Substitutions in a minibinder against a Mucilaginibacter amino-acid N-acetyltransferase

The target is an amino-acid N-acetyltransferase from Mucilaginibacter.

Target sequence: MKIENAANYRDEVIGLLATENLPVADLPLNLNNFLVALQNNEVIGVAGLEVYGTGALLRSLAVHAAHRGQGIADQLLQNISALGSLKGINELYLLTETAPAYFEKKGFVNITRAEVPAGVQQSSEFSHVCPQSAIVMKKII

Starting binder sequence: GEESKEESERELERLFKKMGIDDDVEELLKRFRKLLEELKKKGKEFTAEEFKKFLKKNGFKDEKNYGDIFIAFLQFVNQ

Predicted starting complex, target first:
Amino acid sequence: MKIENAANYRDEVIGLLATENLPVADLPLNLNNFLVALQNNEVIGVAGLEVYGTGALLRSLAVHAAHRGQGIADQLLQNISALGSLKGINELYLLTETAPAYFEKKGFVNITRAEVPAGVQQSSEFSHVCPQSAIVMKKII
Amino acid sequence: GEESKEESERELERLFKKMGIDDDVEELLKRFRKLLEELKKKGKEFTAEEFKKFLKKNGFKDEKNYGDIFIAFLQFVNQ
């Protein structure tokens, strides 16, 4: 299993996200801040950042159902966090309905929407793609 | 294999040339793989801080390129 930049894997990323019932219509035009997990030349995982100054939205974290339980999400999160830090990002933000316990174990804390920077709040995920009931979380990196 | 390693090295060489970096890419990749092996043996996670230390130790002082260098290294090393 390898972690690579997603820039040349757009169609495969769309396929994985669609299979996992995750949003695809609001993906950035280029995926330079996204990473993929590859096994046997197949995209089996993805994670991405949307950058807003020194804060970033962590989005599209997904692992193919047949490959879960092997630590792939952990490796994607570790590598996307390292990429963010190396690009000068100090805070990661995310929305989750289903996985707050996972992200708590990874050092994220629950915050209110009012505590999120205005740039991140204007993202598609915060403004209209994710439901208002989604839990907002933050990690300092 | 051998062809995959040559392809990876050429791509990184092109990136380094574009960035004005003249270092021996093959030697640098060997050092990076050694770092990853040592971290794995110790059960430690690879972090941005470890990568920054690695790059500074090897003469890369302009931190604004570190993200692009990280992406290039990911493309050419196995986990």
């Amino acid at each position: 299993m390898k972690i690579e930049n997603a820039a040349n894997y757009r169609d495969e990323v769309i396929g994985l996200l669609a299979t996992e019932n995750l949003p695809v219509a609001d993906l950035p035009l280029n995926l330079n801040n996204f990473l993929v997990a590859l096994q046997n030349n197949e995209v089996i995982g993805v994670a991405g950042l949307e950058v807003y100054g020194t804060g970033a939205l962590l989005r599209s974290l997904a692992v193919h159902a047949a490959h879960r339980g092997q630590g792939i999400a952990d490796q994607l999160l570790q590598n996307i966090s390292a990429l963010g830090s190396l690009k000068g990002i100090n805070e990661l933000y995310l929305l989750t309905e289903t996985a707050p316990a996972y992200f708590e174990k990874k050092g994220f804390v629950n915050i209110t929407r009012a505590e999120v920077p205005a740039g991140v709040q204007q993202s598609s995920e915060f403004s209209h793609v994710c439901p208002q009931s989604a839990i907002v979380m933050k990690k300092i990196i | 294999g051998e062809e995959s390693k040559e392809e990876s090295e050429r791509e990184l060489e092109r990136l380094f040339k574009k960035m004005g970096i003249d270092d021996d890419v093959e030697e640098l990749l060997k050092r990076f793989r050694k770092l990853l092996e040592e971290l794995k043996k110790k059960g430690k996670e690879f972090t941005a801080e470890e990568f920054k230390k690695f790059l500074k130790k090897n003469g890369f002082k302009d931190e604004k390129n570190y993200g692009d260098i990280f992406i290039a290294f990911l493309q050419f090393v196995n986990q």

All structures and binding effects described here are computed predictions, not measurements.

Trial 1 introduces Glu63Asp/Gln79Ser into the binder. Glu63 grazes target Leu86, and Gln79 has no consistent contact. Against the target, the variant is predicted to perform on par with the starting design, which is retained. Asp63 still grazes Leu86 and Ser79 finds no lasting partner, so little changes at the interface.

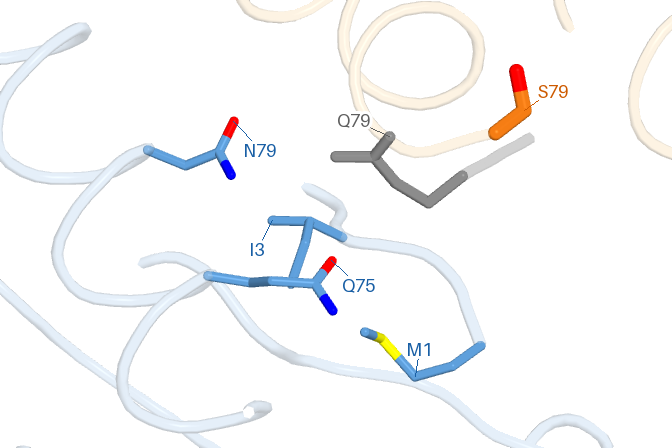
Gln79Ser near target Met1, Ile3, Gln75 and Asn79, with the old side chain gray, the new one orange and target residues blue. Each close-up shows one of several predicted models, with close polar atoms joined by dashes; the discussion ignores those that don't recur across predictions.

Trial 2 tests Ile71Arg in the binder's fourth helix, where isoleucine packs against target Asn5 and Leu83. If this substitution were made, binding would probably be compromised, and it is dropped. The variant cannot be placed reliably on the target. A long, charged side chain is likely a poor partner for the nonpolar Leu83.

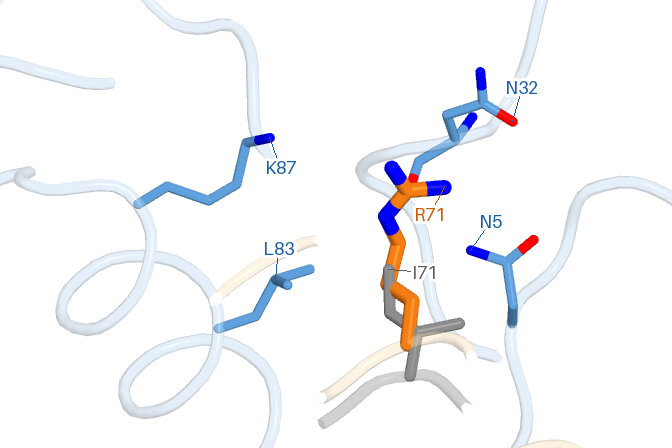
Ile71Arg with target Asn5, Asn32, Leu83 and Lys87.

Trial 3 tests Ala48Val in the third helix, where alanine rests on target Ala82 and Leu86. When valine is introduced, predicted binding holds steady, so alanine stays. Val48 keeps both contacts and adds target Ser85, suggesting room for a slightly larger group but little benefit from it.

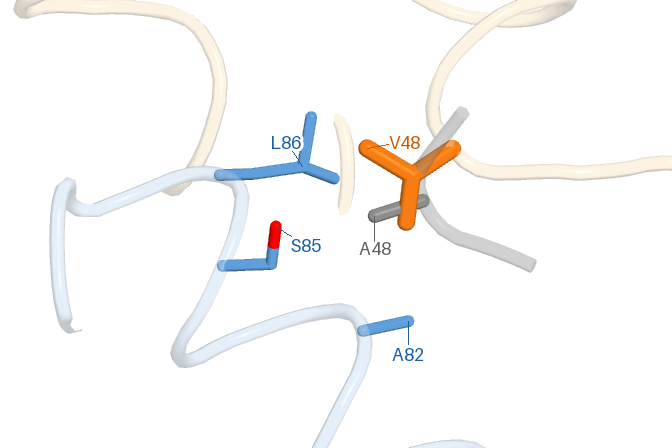
Ala48Val with target Ala82, Ser85 and Leu86.

Trial 4 tests Glu45Leu, at a loop residue that brushes target Gln78. Predicted binding after the substitution remains comparable, and it is not kept. Leucine makes the same marginal contact, so the charge here seems to matter little.

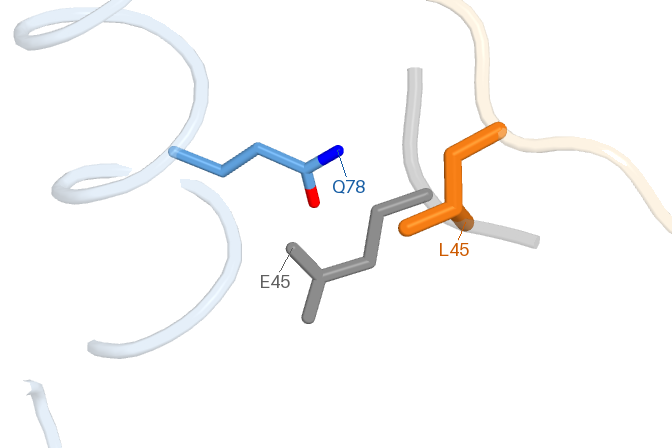
Glu45Leu with target Gln78.

Trial 5 tests Phe51Ile in the third helix, where the ring lies against target Leu86. The predicted effect on binding is strongly negative, and phenylalanine stays. No dependable binding pose emerges. Although also hydrophobic, the shorter, branched isoleucine may fail to reach Leu86 or to support the binder's own helix packing.

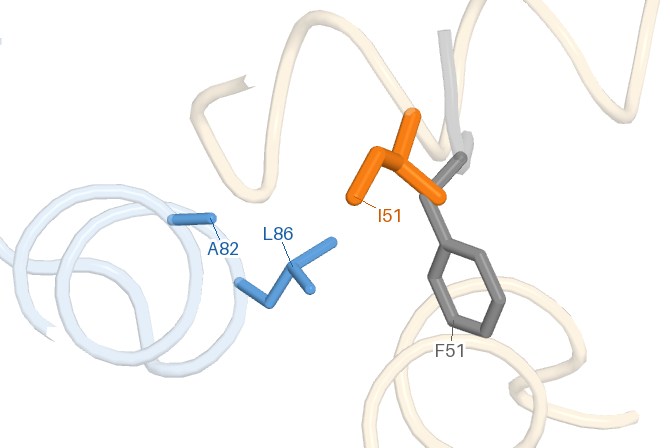
Phe51Ile with target Ala82 and Leu86, the variant laid onto the earlier design's pose.

Trial 6 tests Lys52Arg at the next residue, which also packs against target Leu86. Once it is made, the modelled interaction is strengthened, and the variant becomes the best design so far. Arg52 keeps the Leu86 contact and hydrogen-bonds to both the backbone and side chain of target Ser85. Its guanidinium group offers several donors at the end of a long stem, which probably lets it do both jobs.

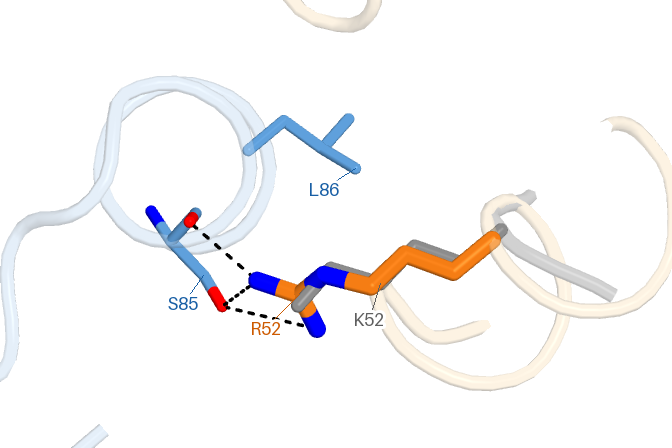
Lys52Arg with target Ser85 and Leu86.

Trial 7 tests Arg52Gln, replacing the arginine that engages target Ser85 and Leu86. The variant is predicted to perform worse than the best design so far and is discarded. Gln52 still meets Leu86 but loses the Ser85 hydrogen bonds, plausibly because it is shorter. A new contact between binder Leu74 and target Glu4 does not compensate.

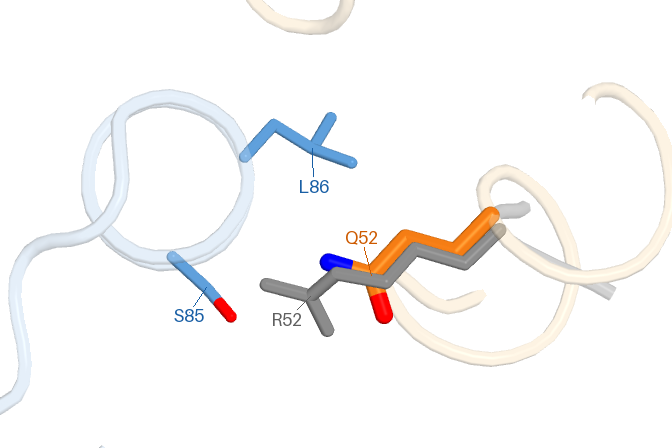
Arg52Gln with target Ser85 and Leu86.

Trial 8 tests Phe70Trp in the fourth helix, where the ring covers target Ala82, Leu83 and Leu86. With this substitution, binding would probably be compromised, so it is rejected. Trp70 touches the same residues, and the contacts alone do not explain the loss. The larger indole may fit less comfortably between the helices.

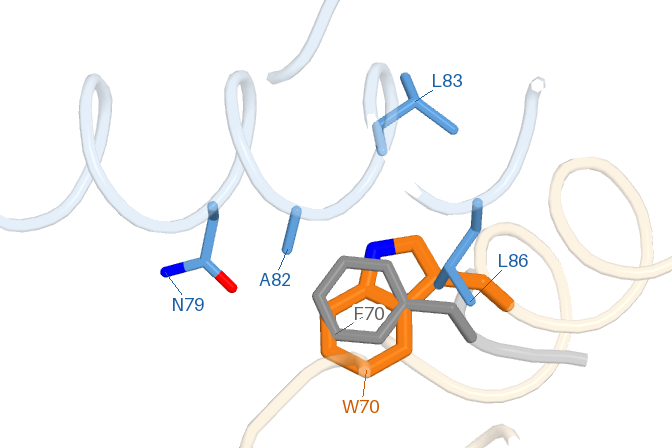
Phe70Trp with target Asn79, Ala82, Leu83 and Leu86.

Trial 9 tests Arg52Asp, again at the residue that binds target Ser85 and rests on Leu86. When aspartate is introduced, predicted binding declines sharply, and arginine stays. The complex has no reliable pose. Aspartate cannot donate arginine's hydrogen bonds, and it probably also lacks the reach that lets lysine, arginine and glutamine pack against Leu86.

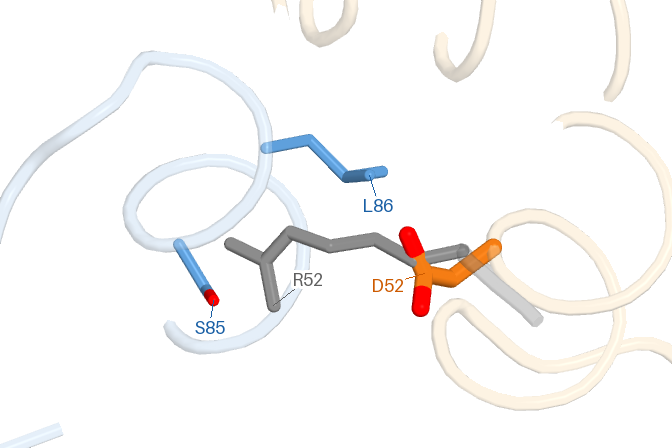
Arg52Asp with target Ser85 and Leu86.

Trial 10 tests Asn78Ser near the binder's C-terminus, where asparagine lightly touches target Met1, Lys2, Ile3 and Gln75. Predicted binding remains comparable, and the substitution is not kept. Ser78 grazes only Met1, which suggests that the other glancing contacts contribute little.

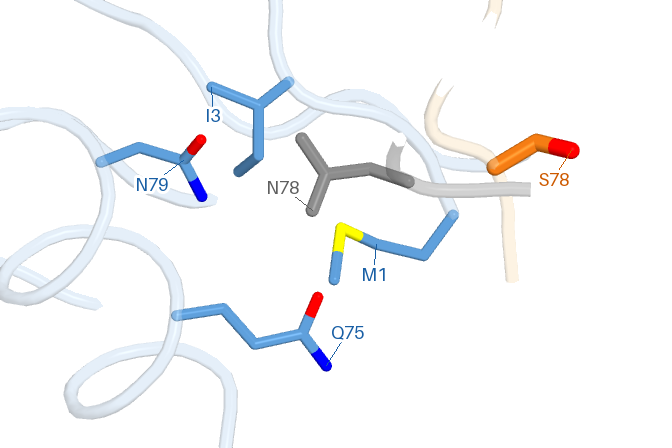
Asn78Ser with target Met1, Ile3, Gln75 and Asn79.

Trial 11 tests Leu74Gln in the fourth helix. In the best design so far, this leucine makes light contact with target Ile3, Leu35 and Asn79. The predicted effect on binding is strongly negative, and leucine stays. Gln74 does form a hydrogen bond to target Asn79, but this likely fails to repay the cost of placing a polar amide beside the nonpolar Ile3 and Leu35.

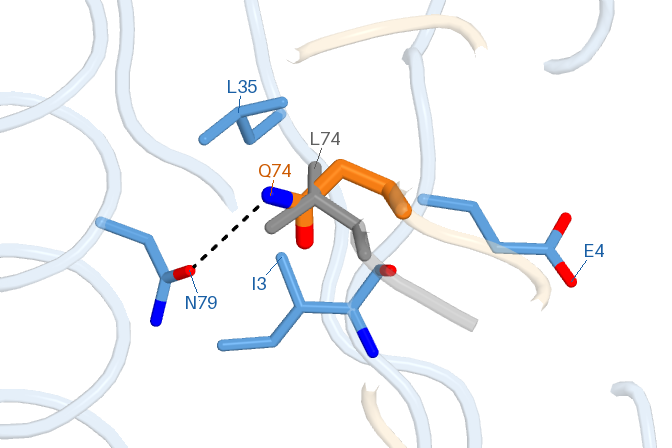
Leu74Gln with target Ile3, Glu4, Leu35 and Asn79.

Trial 12 introduces Ser4Arg/Asp23Ile. Binder Ser4, in the first helix, skims target Glu4, while Asp23 lies in a loop without persistent target contact. Once both are made, the modelled interaction is strengthened, and the pair is carried forward. Neither new residue contacts the target consistently, so the contacts do not explain the gain, and neither substitution can be credited alone.

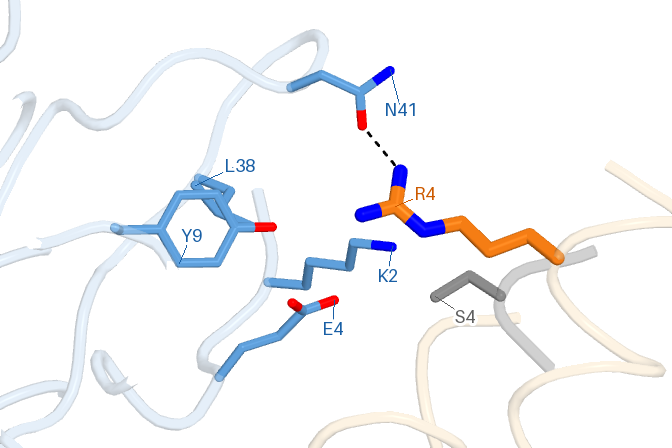
Ser4Arg with target Lys2, Glu4, Tyr9, Leu38 and Asn41.

Trial 13 tests Gly67Ala in the fourth helix, where glycine only just meets target Leu83, Leu86 and Lys87. The variant is predicted to perform better than the best design so far and replaces it. Ala67 packs against Leu86. Further along, binder Gln75 gains a backbone hydrogen bond to target Lys2, while binder Gln79 forms a backbone-to-backbone bond with target Met1 and rests on Ile3. The methyl group probably fills a small gap, and alanine's preference for helices may steady the whole segment.

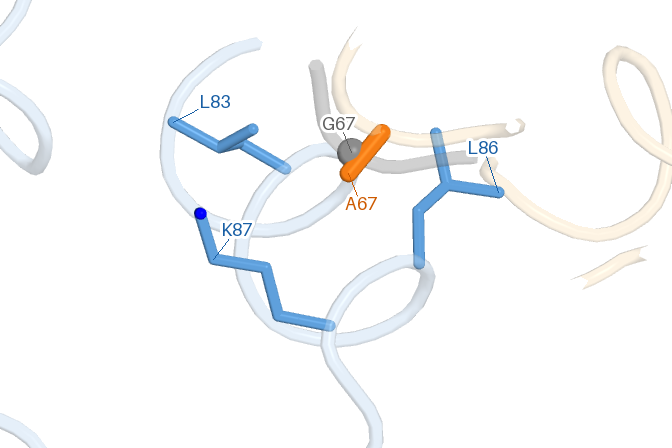
Gly67Ala with target Leu83, Leu86 and Lys87.

Trial 14 tests Ile71Leu, at the residue lying against target Asn5 and Leu83. If it were made, binding would probably be about the same, so isoleucine stays. Leu71 keeps Leu83 but loses Asn5. Together with the arginine result, this suggests that nonpolar contact with Leu83 is what matters here.

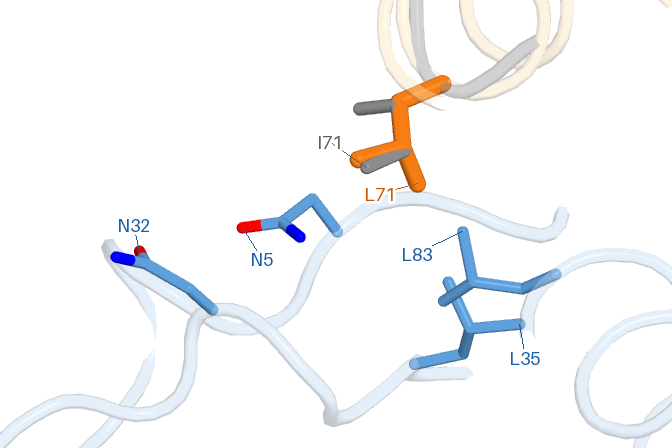
Ile71Leu with target Asn5, Asn32, Leu35 and Leu83.

Trial 15 introduces Phe46His/Phe51Tyr. Binder Phe46 hydrogen-bonds through its backbone to target Gln78, and Phe51 packs against target Leu86. When both are introduced, predicted binding declines sharply, and the pair is discarded. His46 has no stable target contact, whereas Tyr51 still meets Leu86. Binder Gln79 loses a hydrogen bond to target Asn79, although it gains contact with target Lys2, as binder Gln75 does with target Glu4. Making both rings more polar may disturb the binder's packing, but their separate effects are unknown.

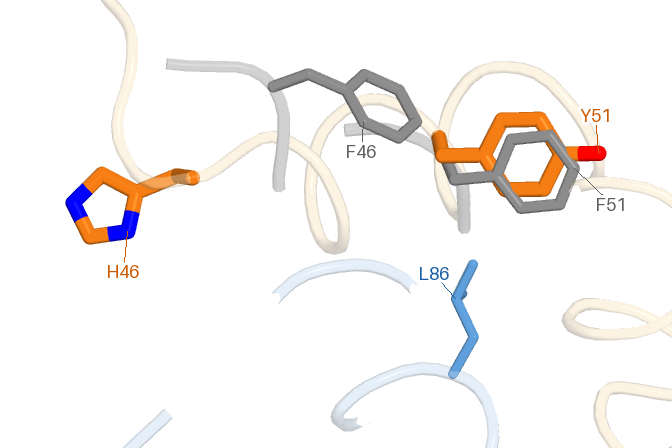
Phe46His/Phe51Tyr with target Leu86, the old binder laid onto the new pose.

Trial 16 introduces Gln75Val/Asn78Ser. Binder Gln75 makes a backbone hydrogen bond to target Lys2, and binder Asn78 now packs against that lysine. Predicted binding remains comparable, and neither is kept. Val75 preserves the bond, as expected of a backbone interaction, while Ser78 only brushes target Met1 and Lys2. Binder Gln79 gains packing with Met1, and Phe70 loses a contact with target Asn79. These small changes may offset one another.

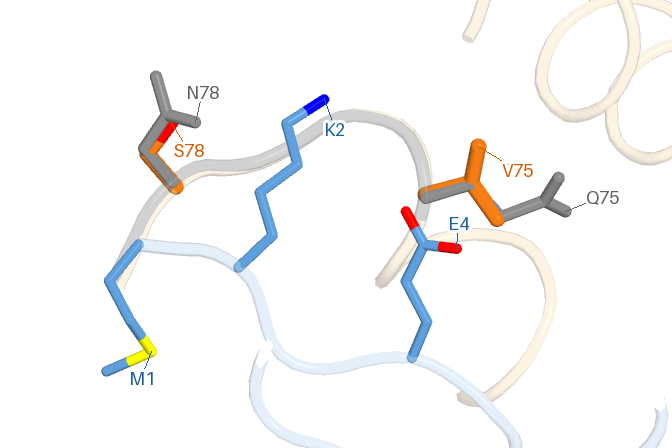
Gln75Val/Asn78Ser with target Met1, Lys2 and Glu4.

Trial 17 tests Phe70Met, replacing a ring that now spans target Asn79, Ala82, Leu83 and Leu86. The predicted effect on binding is neutral, and phenylalanine stays. Met70 keeps all but Leu83, and binder Gln79 loses its packing with target Ile3. A flexible hydrophobic chain apparently serves as well as the ring, consistent with tryptophan being too bulky.

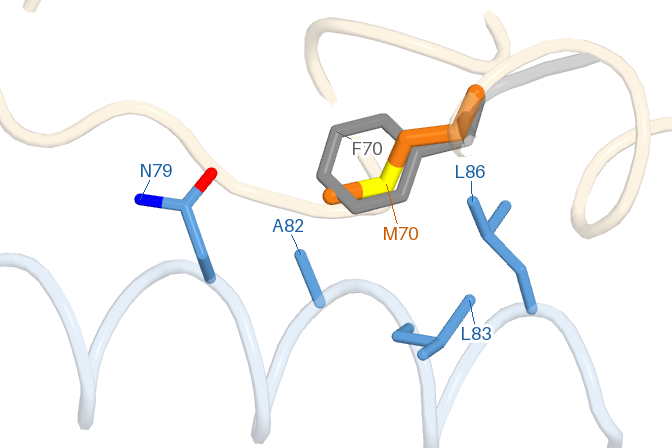
Phe70Met with target Asn79, Ala82, Leu83 and Leu86.

Trial 18 tests Asn78Ser alone, now with the asparagine resting on target Lys2. Once it is made, the modelled interaction is preserved, and the best design so far is unchanged. Ser78 merely grazes target Met1 and Lys2, so this packing also seems dispensable.

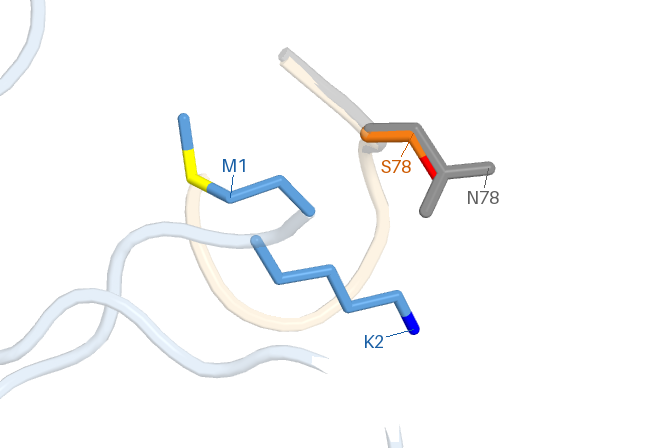
Asn78Ser with target Met1 and Lys2.

Trial 19 introduces Glu45Ile/Ala67Phe. Binder Glu45 now packs against target Gln78, and Ala67 against target Leu86. The variant is predicted to perform far worse than the best design so far and is discarded. It yields no trustworthy pose. Crowding by Phe67 is a plausible cause, since position 45 tolerated leucine earlier, but the trial does not separate the two substitutions.

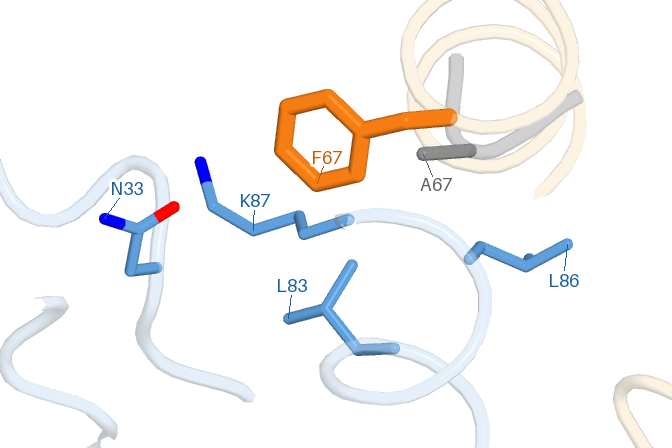
Ala67Phe with target Asn33, Leu83, Leu86 and Lys87.

The best design overall is that of trial 13, carrying Ser4Arg/Asp23Ile/Lys52Arg/Gly67Ala. It is predicted to bind far better than the starting design, and its interface is modelled with confidence, although binder Lys5 sits near the like-charged target Lys2.

Final binder sequence: GEERKEESERELERLFKKMGIDIDVEELLKRFRKLLEELKKKGKEFTAEEFRKFLKKNGFKDEKNYADIFIAFLQFVNQ

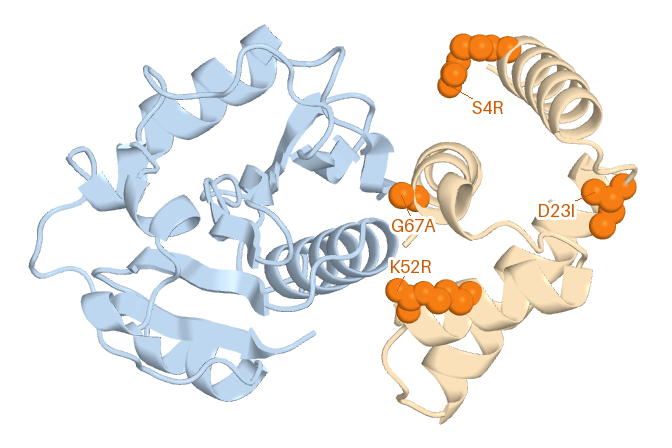
The final complex, with the target pale blue, the binder pale orange and side chains that differ from the start as orange spheres.

The predictions favor a binder that covers the target's helical patch of Ala82, Leu83 and Leu86 with closely fitted nonpolar groups. Leu86 is the center, surrounded by binder positions 48, 51, 52, 66, 67 and 70. The favored residues are alanine or valine at 48, phenylalanine at 51, alanine at 67, phenylalanine or methionine at 70, and isoleucine or leucine at 71. Tyr66 was not varied. Arginine is preferred at 52, where it also hydrogen-bonds to target Ser85, and leucine at 74, beside target Ile3. Backbone hydrogen bonds from binder positions 46, 75 and 79 to target Gln78, Lys2 and Met1, respectively, line the edges, while positions 45, 63, 75 and 78 tolerate some change. Arg4 and Ile23 are favored as a pair, for reasons that remain unclear.

The predictions argue against arginine at 71, glutamine at 74, glutamine and especially aspartate at 52, isoleucine at 51, and tryptophan at 70. The pairs Phe46His/Phe51Tyr and Glu45Ile/Ala67Phe are also disfavored. In these models, added bulk or a new hydrogen bond does not help when it comes at the expense of the nonpolar fit.